Client: The target is a PilZ domain-containing protein from Desulfobulbus: MDKRQYPRIKVRNMHIDVSDGIGACSGTVHDISRSGLCLFDLPARVGRKSASYTVVVSHGDRLFKFRVRPRWQTADRLYKRMGVEIADPPARWRDYVHALEPVARRNG

The starting nanobody, numbered sequentially along its chain, is: QVQLQESGGGLVQAGGSLRLSCAASGRTFSDTPMGWFRQAPGKEREFVAAIFRYGAITNYADSVKGRFTISRDNAKNTVYLQMNSLKPEDTAVYYCAANRYIYPDTRDGYWGQGTQVTVSS

A model of the two together, with the target as the first chain:
């Protein structure tokens, strides 16, 4: 199990819409990497019925649309946190995240 | 105090068009999903359409797909429903809703008072 991972970056004012094909919801993004996101403030119903989701991520003037797979989730009664992996991260996303990484981590 | 105010309803002949508006006040809803539901006499309220941040996700009920278009103007804190090719079956009170999620069974969130749409044959 050798998987080199990119740095995780905490973000502010990054939002996400998650569609499961029946409905959709809005949440917030806590942290990102070139291949994944950690999502907060999701309703508990998200993630119960689908192996993957279409998401739209917004940060400033930027929008990114791609598919994600849930990797882990935790929930209390009202809210859910979810770690997701981006199935085929677009170059636009990888480059955007790379530009946000601390310089030391970019070289590692 | 948060309020959603629908307008634009009325009487129209089948095949006609109407445009509904929902103006929000009391807070900004630019980050909040908004949608339209409708309720005909003697029936349960049903989902019509929803629009998410910046219009990047829209959802429609199958019965209106291709005929209705939801849009929003975040600068005016307003959501719209363009209804084309109207049918008598579209007759209902139309409600605007704002909530952090929109599913066909959504009952939570903010709701307007409704606007009547009547489509005559």
């Amino acid at each position: 199990m050798d998987k080199r991972q990119y740095p995780r970056i905490k973000v502010r004012n990054m939002h996400i819409d998650v569609s499961d094909g029946i409905g959709a919801c809005s949440g917030t993004v806590h942290d990102i990497s070139r291949s994944g996101l950690c999502l907060f403030d999701l309703p508990a119903r998200v993630g119960r019925k689908s192996a993957s989701y279409t998401v739209v991520v917004s940060h400033g003037d930027r929008l990114f649309k791609f598919r994600v797979r849930p990797r882990w989730q935790t929930a209390d009664r009202l809210y859910k946190r979810m770690g997701v992996e981006i199935a085929d991260p677009p170059a636009r996303w990888r480059d955007y995240v790379h530009a946000l990484e601390p310089v030391a981590r970019r070289n590692g | 105090q948060v309020q959603l105010q629908e307008s634009g309803g009325g009487l129209v002949q089948a095949g006609g068009s109407l445009r509904l508006s929902c103006a929000a006040s009391g807070r900004t809803f630019s980050d909040t999903p908004m949608g339209w539901f409708r309720q005909a006499p003697g029936k349960e309220r049903e989902f019509v359409a929803a629009i998410f941040r910046y219009g990047a996700i829209t959802n429609y009920a199958d019965s209106v797909k291709g005929r209705f278009t939801i849009s929003r103007d975040n600068a005016k804190n307003t959501v719209y429903l363009q209804m084309n090719s109207l049918k008598p079956e579209d007759t209902a009170v139309y409600y605007c809703a704002a909530n952090r999620y929109i599913y066909p069974d959504t009952r939570d969130g903010y709701w307007g008072q409704g606007t009547q749409v009547t489509v005559s044959s």

How does it sit?

Consultant: Every structure and binding effect here is computed, not measured. In CDR3, binder Arg100 and Ile102 form backbone hydrogen bonds with Ser26 and Ala24 on a target strand. Binder Tyr101 rests on target Cys25 and Pro43, Tyr103 hydrogen-bonds to target Asp20 and lies along that loop, and Asp105 forms a salt bridge with target Arg45. In CDR2, Phe52 covers target Asp17, Ala24 and Cys25, while its neighbours reach target His15, Val56, Ser58 and Leu63.

Client: Does the first mutation, p.Asn59Phe, leave the binder's affinity intact?

Consultant: Predicted affinity actually increases. In CDR2, Asn59 only grazes target Gly23 and Ala24. The pose shifts, and Phe59 lies against target Asp17, Val18, Ser19, Ala24, Thr54 and Val56. Binder Phe47 gains target Ile22 and Gly23, although Tyr54 and Ala56 lose contacts. A broad ring probably buries surface that a small amide leaves open. This becomes the working design.

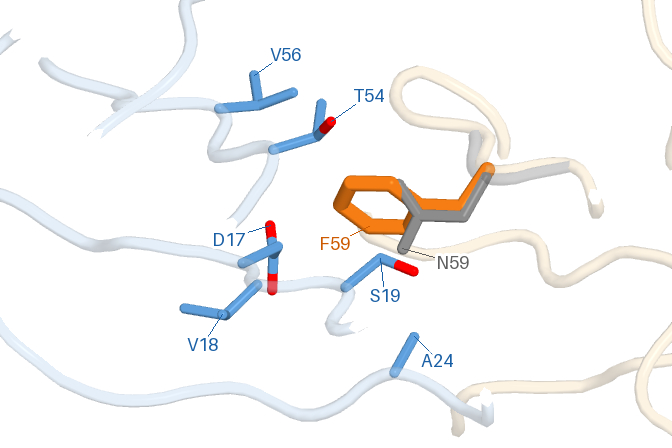
Close-up of p.Asn59Phe near target Asp17, Ser19, Ala24 and Val56, with the old binder laid onto the new pose, the old side chain gray, the new one orange and target residues blue. Throughout, dashed lines are the polar contacts of just the one model drawn; the discussion ignores those that don't recur across predictions.

Client: Does p.Asp31Glu + p.Ile57Leu + p.Ile102Trp give the target a stronger partner than the working design?

Consultant: Yes, a stronger one is predicted. In CDR1, Glu31 brushes target His15, where Asp31 has no steady contact. Leu57 keeps target Val56 but leaves Asp17, and Trp102 retains the backbone bond to target Ala24. The pose shifts again: binder Tyr54 and Ala56 regain target Leu63 and Val56, while Phe59 moves from target Asp17 toward Ile22, which binder Phe47 releases. No single mutation can be credited, and all three join the working design.

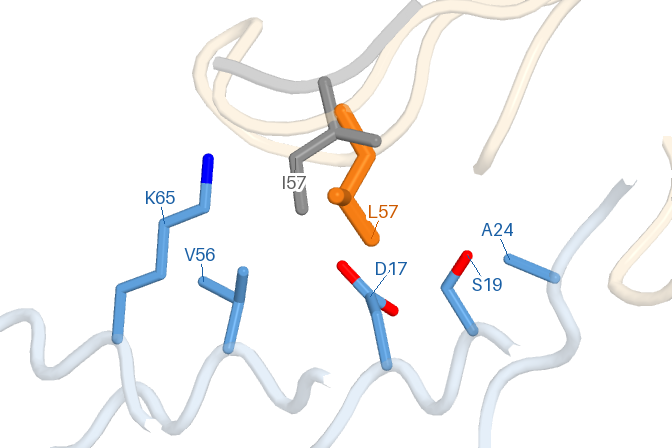
p.Ile57Leu near target Asp17 and Val56, with the old binder laid onto the new pose.

Client: With p.Phe52Leu + p.Arg53His + p.Asp105Tyr, is binding tightened or loosened?

Consultant: Greatly loosened, by the look of the prediction. In the working design, Phe52 covers target Asp17, Ala24 and Cys25, Arg53 meets target His15, and Asp105 skims target Arg48. The variant has no reliable pose, so its contacts cannot tell us why.

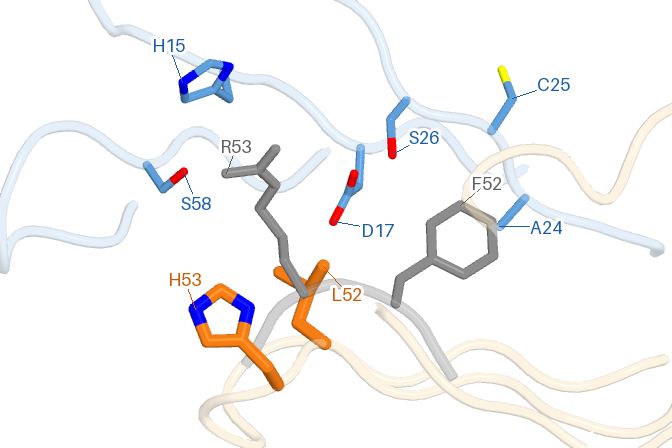
p.Phe52Leu + p.Arg53His beside target His15, Asp17, Ala24 and Cys25.

Client: Quick question: does p.Tyr103Phe make it bind better?

Consultant: No, predicted binding stays about the same. Tyr103 hydrogen-bonds to target Asp20 and also touches Ile22, Gly23, Ala24 and Arg48. Phe103 cannot make that bond, but still rests on target Asp20, Gly23 and Ala24, adding Arg45, Val46 and Gly47. The ring seems to matter more than the hydroxyl. The working design keeps Tyr103.

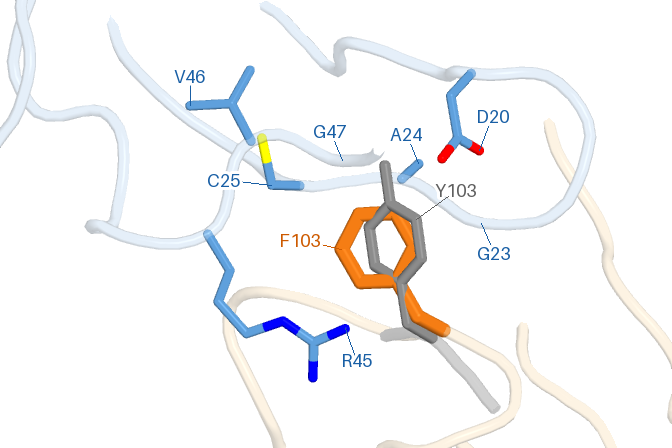
p.Tyr103Phe among target Asp20, Gly23, Ala24 and Arg45.

Client: What happens to affinity with p.Phe52Pro + p.Leu57Ile + p.Tyr101Arg?

Consultant: Predicted affinity falls sharply. The mutations remove the Phe52 ring, reshape the side chain on target Val56, and replace Tyr101, which lies on target Pro43 and Arg45. An arginine there might repel Arg45, but without a trustworthy pose that is conjecture.

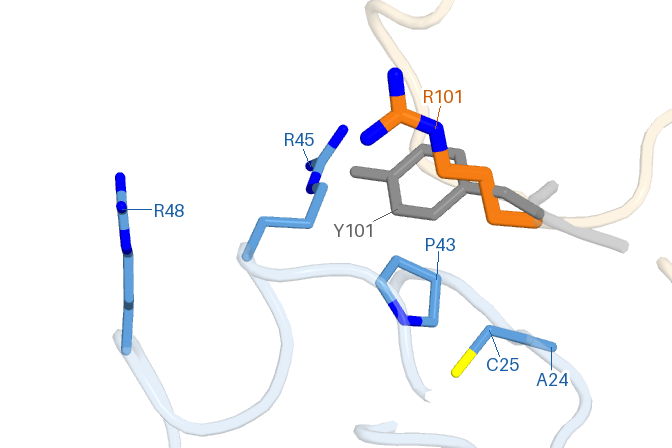
p.Tyr101Arg near target Pro43, Arg45 and Arg48.

Client: Does affinity survive p.Phe59Thr?

Consultant: No, it is predicted to drop steeply. Phe59 covers target Ile22, Gly23 and Ala24, whereas Thr59 hardly reaches Ala24. Binder Leu57 also slides from target Val56 to Asp17 and Ser19. Threonine is probably too short to cover a patch whose glycine and alanine offer so little side chain to meet it.

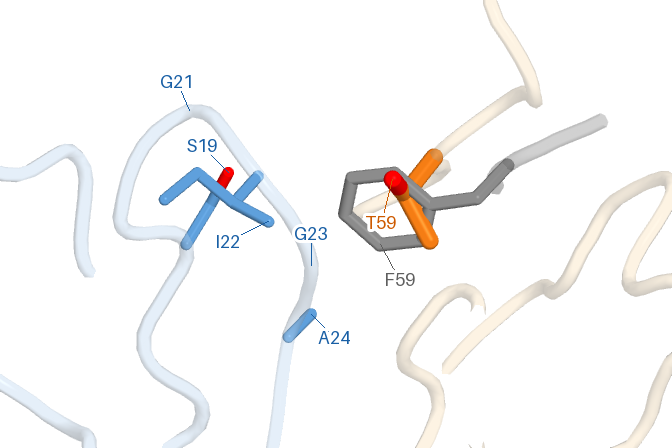
p.Phe59Thr facing target Ile22, Gly23 and Ala24.

Client: Does p.Tyr103Asn give the target a stronger partner?

Consultant: No, a much weaker one in the model. Asn103 only grazes target Gly23, giving up the tyrosine's hydrogen bond and broad packing. Binder Arg100 also loses its bonds to the backbone of target Ser26. Since phenylalanine is tolerated here, the ring likely helps hold CDR3 against the strand.

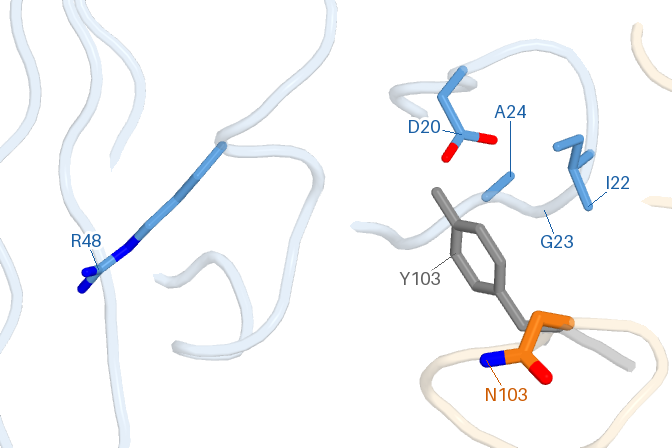
p.Tyr103Asn beside target Asp20, Ile22, Gly23 and Ala24.

Client: Does p.Glu31Asp + p.Phe59Asn + p.Trp102Gly tighten or loosen binding?

Consultant: It loosens predicted binding severely. Glu31 has only a glancing contact to lose, but the Phe59 ring leaves target Ile22 to Ala24, and glycine may make the backbone that bonds to Ala24 too flexible. No dependable pose emerges, so the causes stay unresolved.

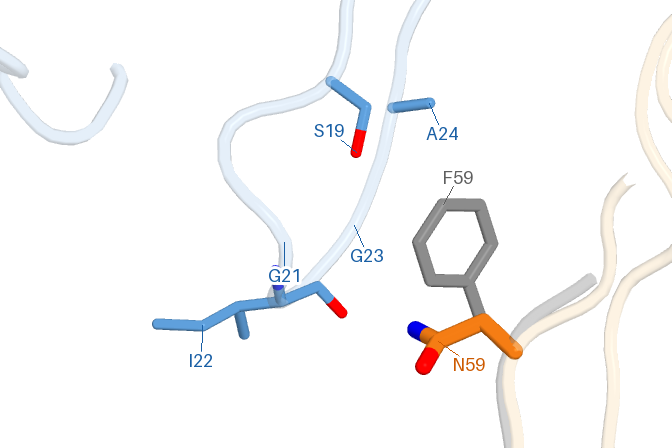
p.Phe59Asn near target Ile22, Gly23 and Ala24, with the variant laid onto the earlier design's pose.

Client: Does p.Glu31Gly + p.Pro33Ile + p.Leu57Ile improve binding?

Consultant: No, it is expected to bind far worse. Gly31 brushes target Ser26 instead of His15, Ile33 meets Ala24 and Cys25 where Pro33 meets Ser26, and Ile57 adds target Thr54 to Val56. Meanwhile binder Phe52 loses target Cys25, and Phe59 loses Ile22 and Gly23. The mutations may together unseat those rings.

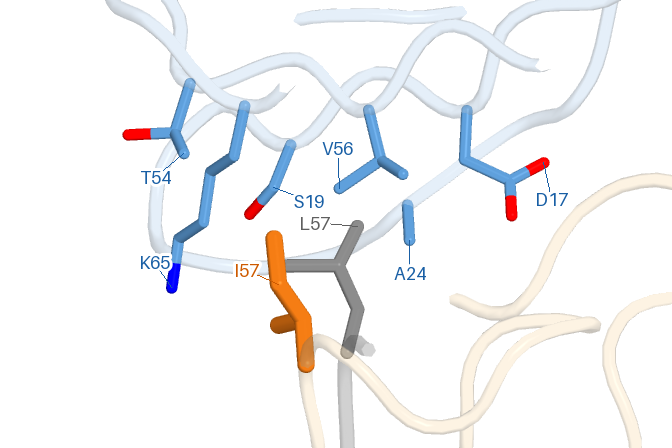
p.Leu57Ile near target Thr54 and Val56.

Client: What happens to affinity when p.Phe59Asn is introduced alone?

Consultant: Computed affinity falls a long way. Asn59 still faces target Ile22, Gly23 and Ala24, but scarcely touches them, and binder Leu57 picking up target Asp17 does not compensate. This reversal isolates position 59 and supports the idea that it needs a large nonpolar face.

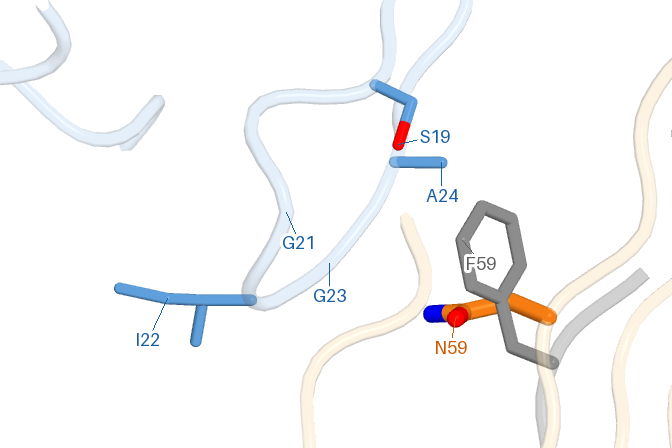
p.Phe59Asn opposite target Ile22, Gly23 and Ala24.

Client: Does p.Ala56Leu + p.Phe59Asn + p.Trp102Phe leave affinity intact?

Consultant: No, modelled affinity drops. Leu56 keeps alanine's contact with target Val56 and its backbone bond to Lys65, and adds Leu63. Phe102 preserves the bond to target Ala24, but Asn59 only skims Ile22 and Gly23. The loss is smaller than with p.Phe59Asn alone, so the other mutations may cushion it, though their shares are unknown.

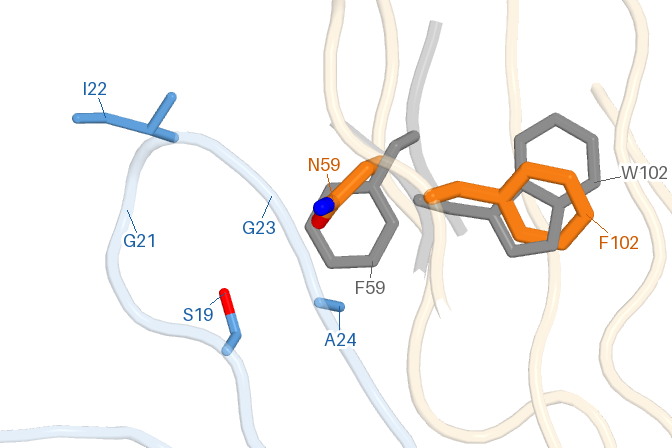
p.Phe59Asn + p.Trp102Phe around target Ile22, Gly23 and Ala24.

Client: Would p.Tyr54Glu + p.Phe59Tyr + p.Asp105Asn make a stronger partner than the working design?

Consultant: No, a far weaker one is predicted. Glu54 nearly lets go of target Leu63, a nonpolar side chain better suited to a ring than a charge. Tyr59 hydrogen-bonds to target Ser19 and keeps Ala24, but leaves Ile22 and Gly23. Asn105 loses the faint touch on target Arg48. The new bond evidently does not offset the combined losses.

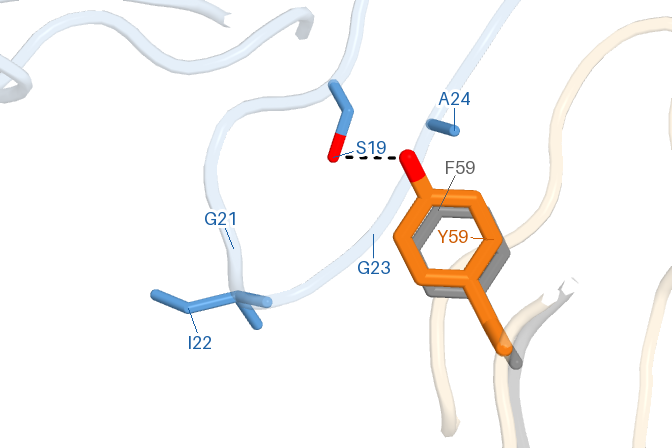
p.Phe59Tyr near target Ser19, Ile22 and Ala24.

Client: With p.Phe52Tyr + p.Leu57Gly + p.Tyr101His, is binding tighter or looser?

Consultant: Much looser, going by the model. Tyr52 keeps target Asp17 but trades packing on Ala24 and Cys25 for a hydrogen bond to the Cys25 backbone. Gly57 hardly reaches target Val56, and His101 exchanges target Arg45 for Cys25 while keeping Pro43. The pose shifts, and binder Ala56 also loses Val56. Thinner nonpolar packing is a plausible cause.

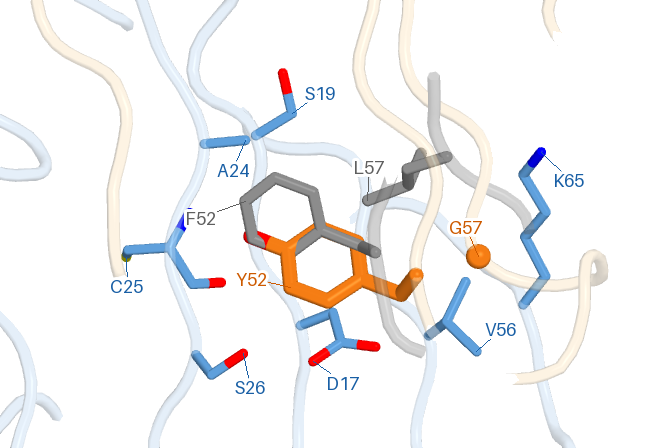
p.Phe52Tyr + p.Leu57Gly near target Asp17, Ala24, Cys25 and Val56.

Client: Does p.Phe52Pro by itself make it bind better?

Consultant: No, predicted binding is far worse. Pro52 retains target Asp17 but loses Ala24 and Cys25. As the pose shifts, binder Ala56 loses target Val56, Phe59 loses Ile22, and Arg100 loses a bond to Ser26. Proline lacks the phenyl ring's reach and may also distort CDR2.

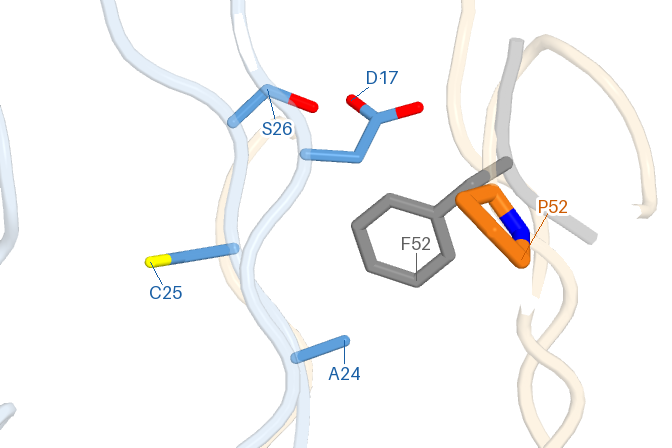
p.Phe52Pro beside target Asp17, Ala24 and Cys25.

Client: What does p.Phe59Asn + p.Arg100Lys + p.Thr106Ser do to affinity?

Consultant: Affinity falls heavily in the prediction. Asn59 again only brushes its patch. Lys100 keeps the backbone pairing with target Ser26, but loses arginine's additional bonds to the backbones of Ser26 and Asp41. Neither residue at binder position 106 makes steady contact. Since p.Phe59Asn alone is so costly, the effect of lysine remains unclear.

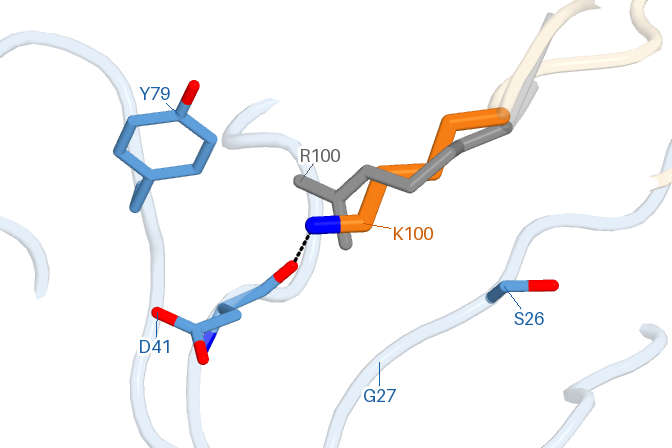
p.Arg100Lys near target Ser26 and Asp41.

Client: Is affinity intact after p.Tyr101Ser?

Consultant: Yes, predicted affinity is about unchanged. Ser101 only grazes target Pro43 and Arg45, on which Tyr101 rests. Binder Tyr103 picks up Arg45, perhaps compensating, and loses its hydrogen bond to target Asp20. The ring at 101 looks dispensable, though the working design retains it.

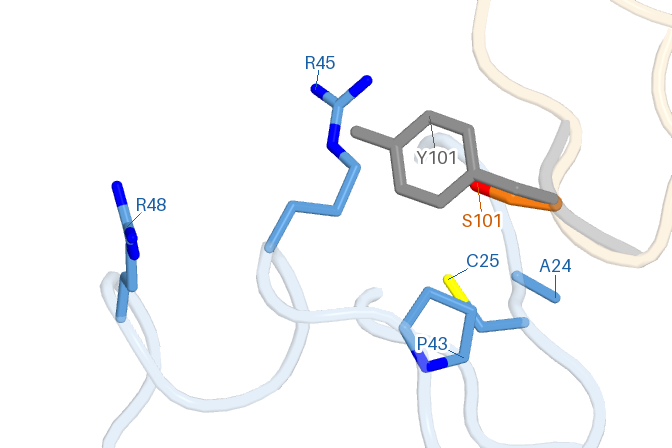
p.Tyr101Ser facing target Cys25, Pro43 and Arg45.

Client: Does p.Arg53Tyr + p.Leu57Val + p.Tyr103Leu give the target a stronger partner?

Consultant: No, a much weaker one is expected. These replace the binder residues on target His15, Val56 and the Asp20 loop, and no credible pose results. Losing the ring at 103 would fit the asparagine result, but this round cannot single it out.

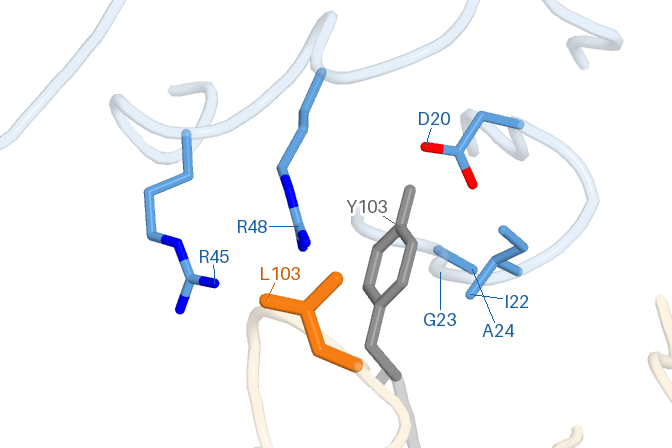
p.Tyr103Leu near target Asp20, Ile22, Gly23 and Ala24.

Client: Is binding tightened or loosened by p.Tyr101Trp?

Consultant: Loosened, according to the prediction. Trp101 keeps target Pro43 and gains Cys25, but leaves Arg45. Since serine is tolerated with little contact, the larger ring may simply fit awkwardly; the contacts alone do not explain the loss.

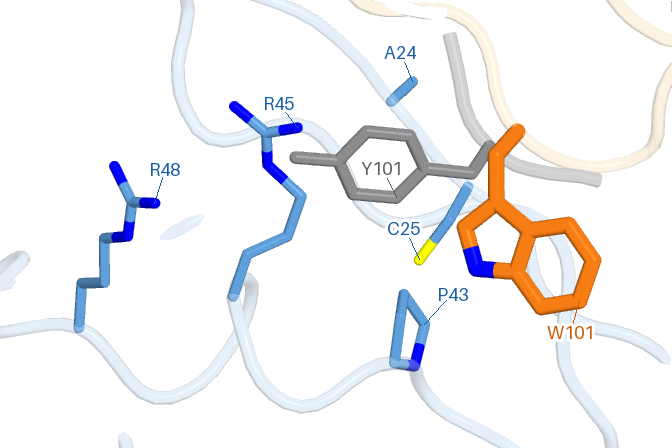
p.Tyr101Trp near target Cys25, Pro43 and Arg45.

Client: Which design comes out best overall?

Consultant: The working design from round two, carrying p.Asp31Glu + p.Ile57Leu + p.Asn59Phe + p.Ile102Trp. It is predicted to bind far better than the starting design, with a confidently modelled interface: QVQLQESGGGLVQAGGSLRLSCAASGRTFSETPMGWFRQAPGKEREFVAAIFRYGALTFYADSVKGRFTISRDNAKNTVYLQMNSLKPEDTAVYYCAANRYWYPDTRDGYWGQGTQVTVSS

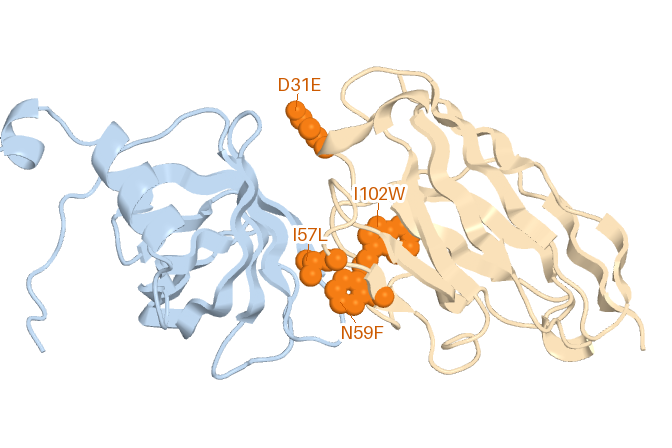
The whole final complex, with the target pale blue, the binder pale orange and the side chains that differ from the start as orange spheres.

Client: So what does this target want from a binder?

Consultant: The predictions favor aromatic rings around the target stretch from Asp20 to Cys25: binder Phe59 over Ile22 to Ala24, Phe52 over Asp17, Ala24 and Cys25, and tyrosine or phenylalanine at 103 against the Asp20 loop. Single mutations support each, and the hydrogen bond to Asp20 appears optional.

The best model also pairs the backbones of binder Arg100 and Trp102 with target Ser26 and Ala24, places binder Leu57 and Tyr54 on nonpolar target Val56 and Leu63, and bridges binder Asp108 to target Arg45. Those side chains' individual contributions are not isolated. Binder position 101 accepts tyrosine or serine.

The predictions argue against small polar residues at binder positions 59 and 103, proline at 52 and tryptophan at 101. They also suggest caution about trading ring packing for a new hydrogen bond.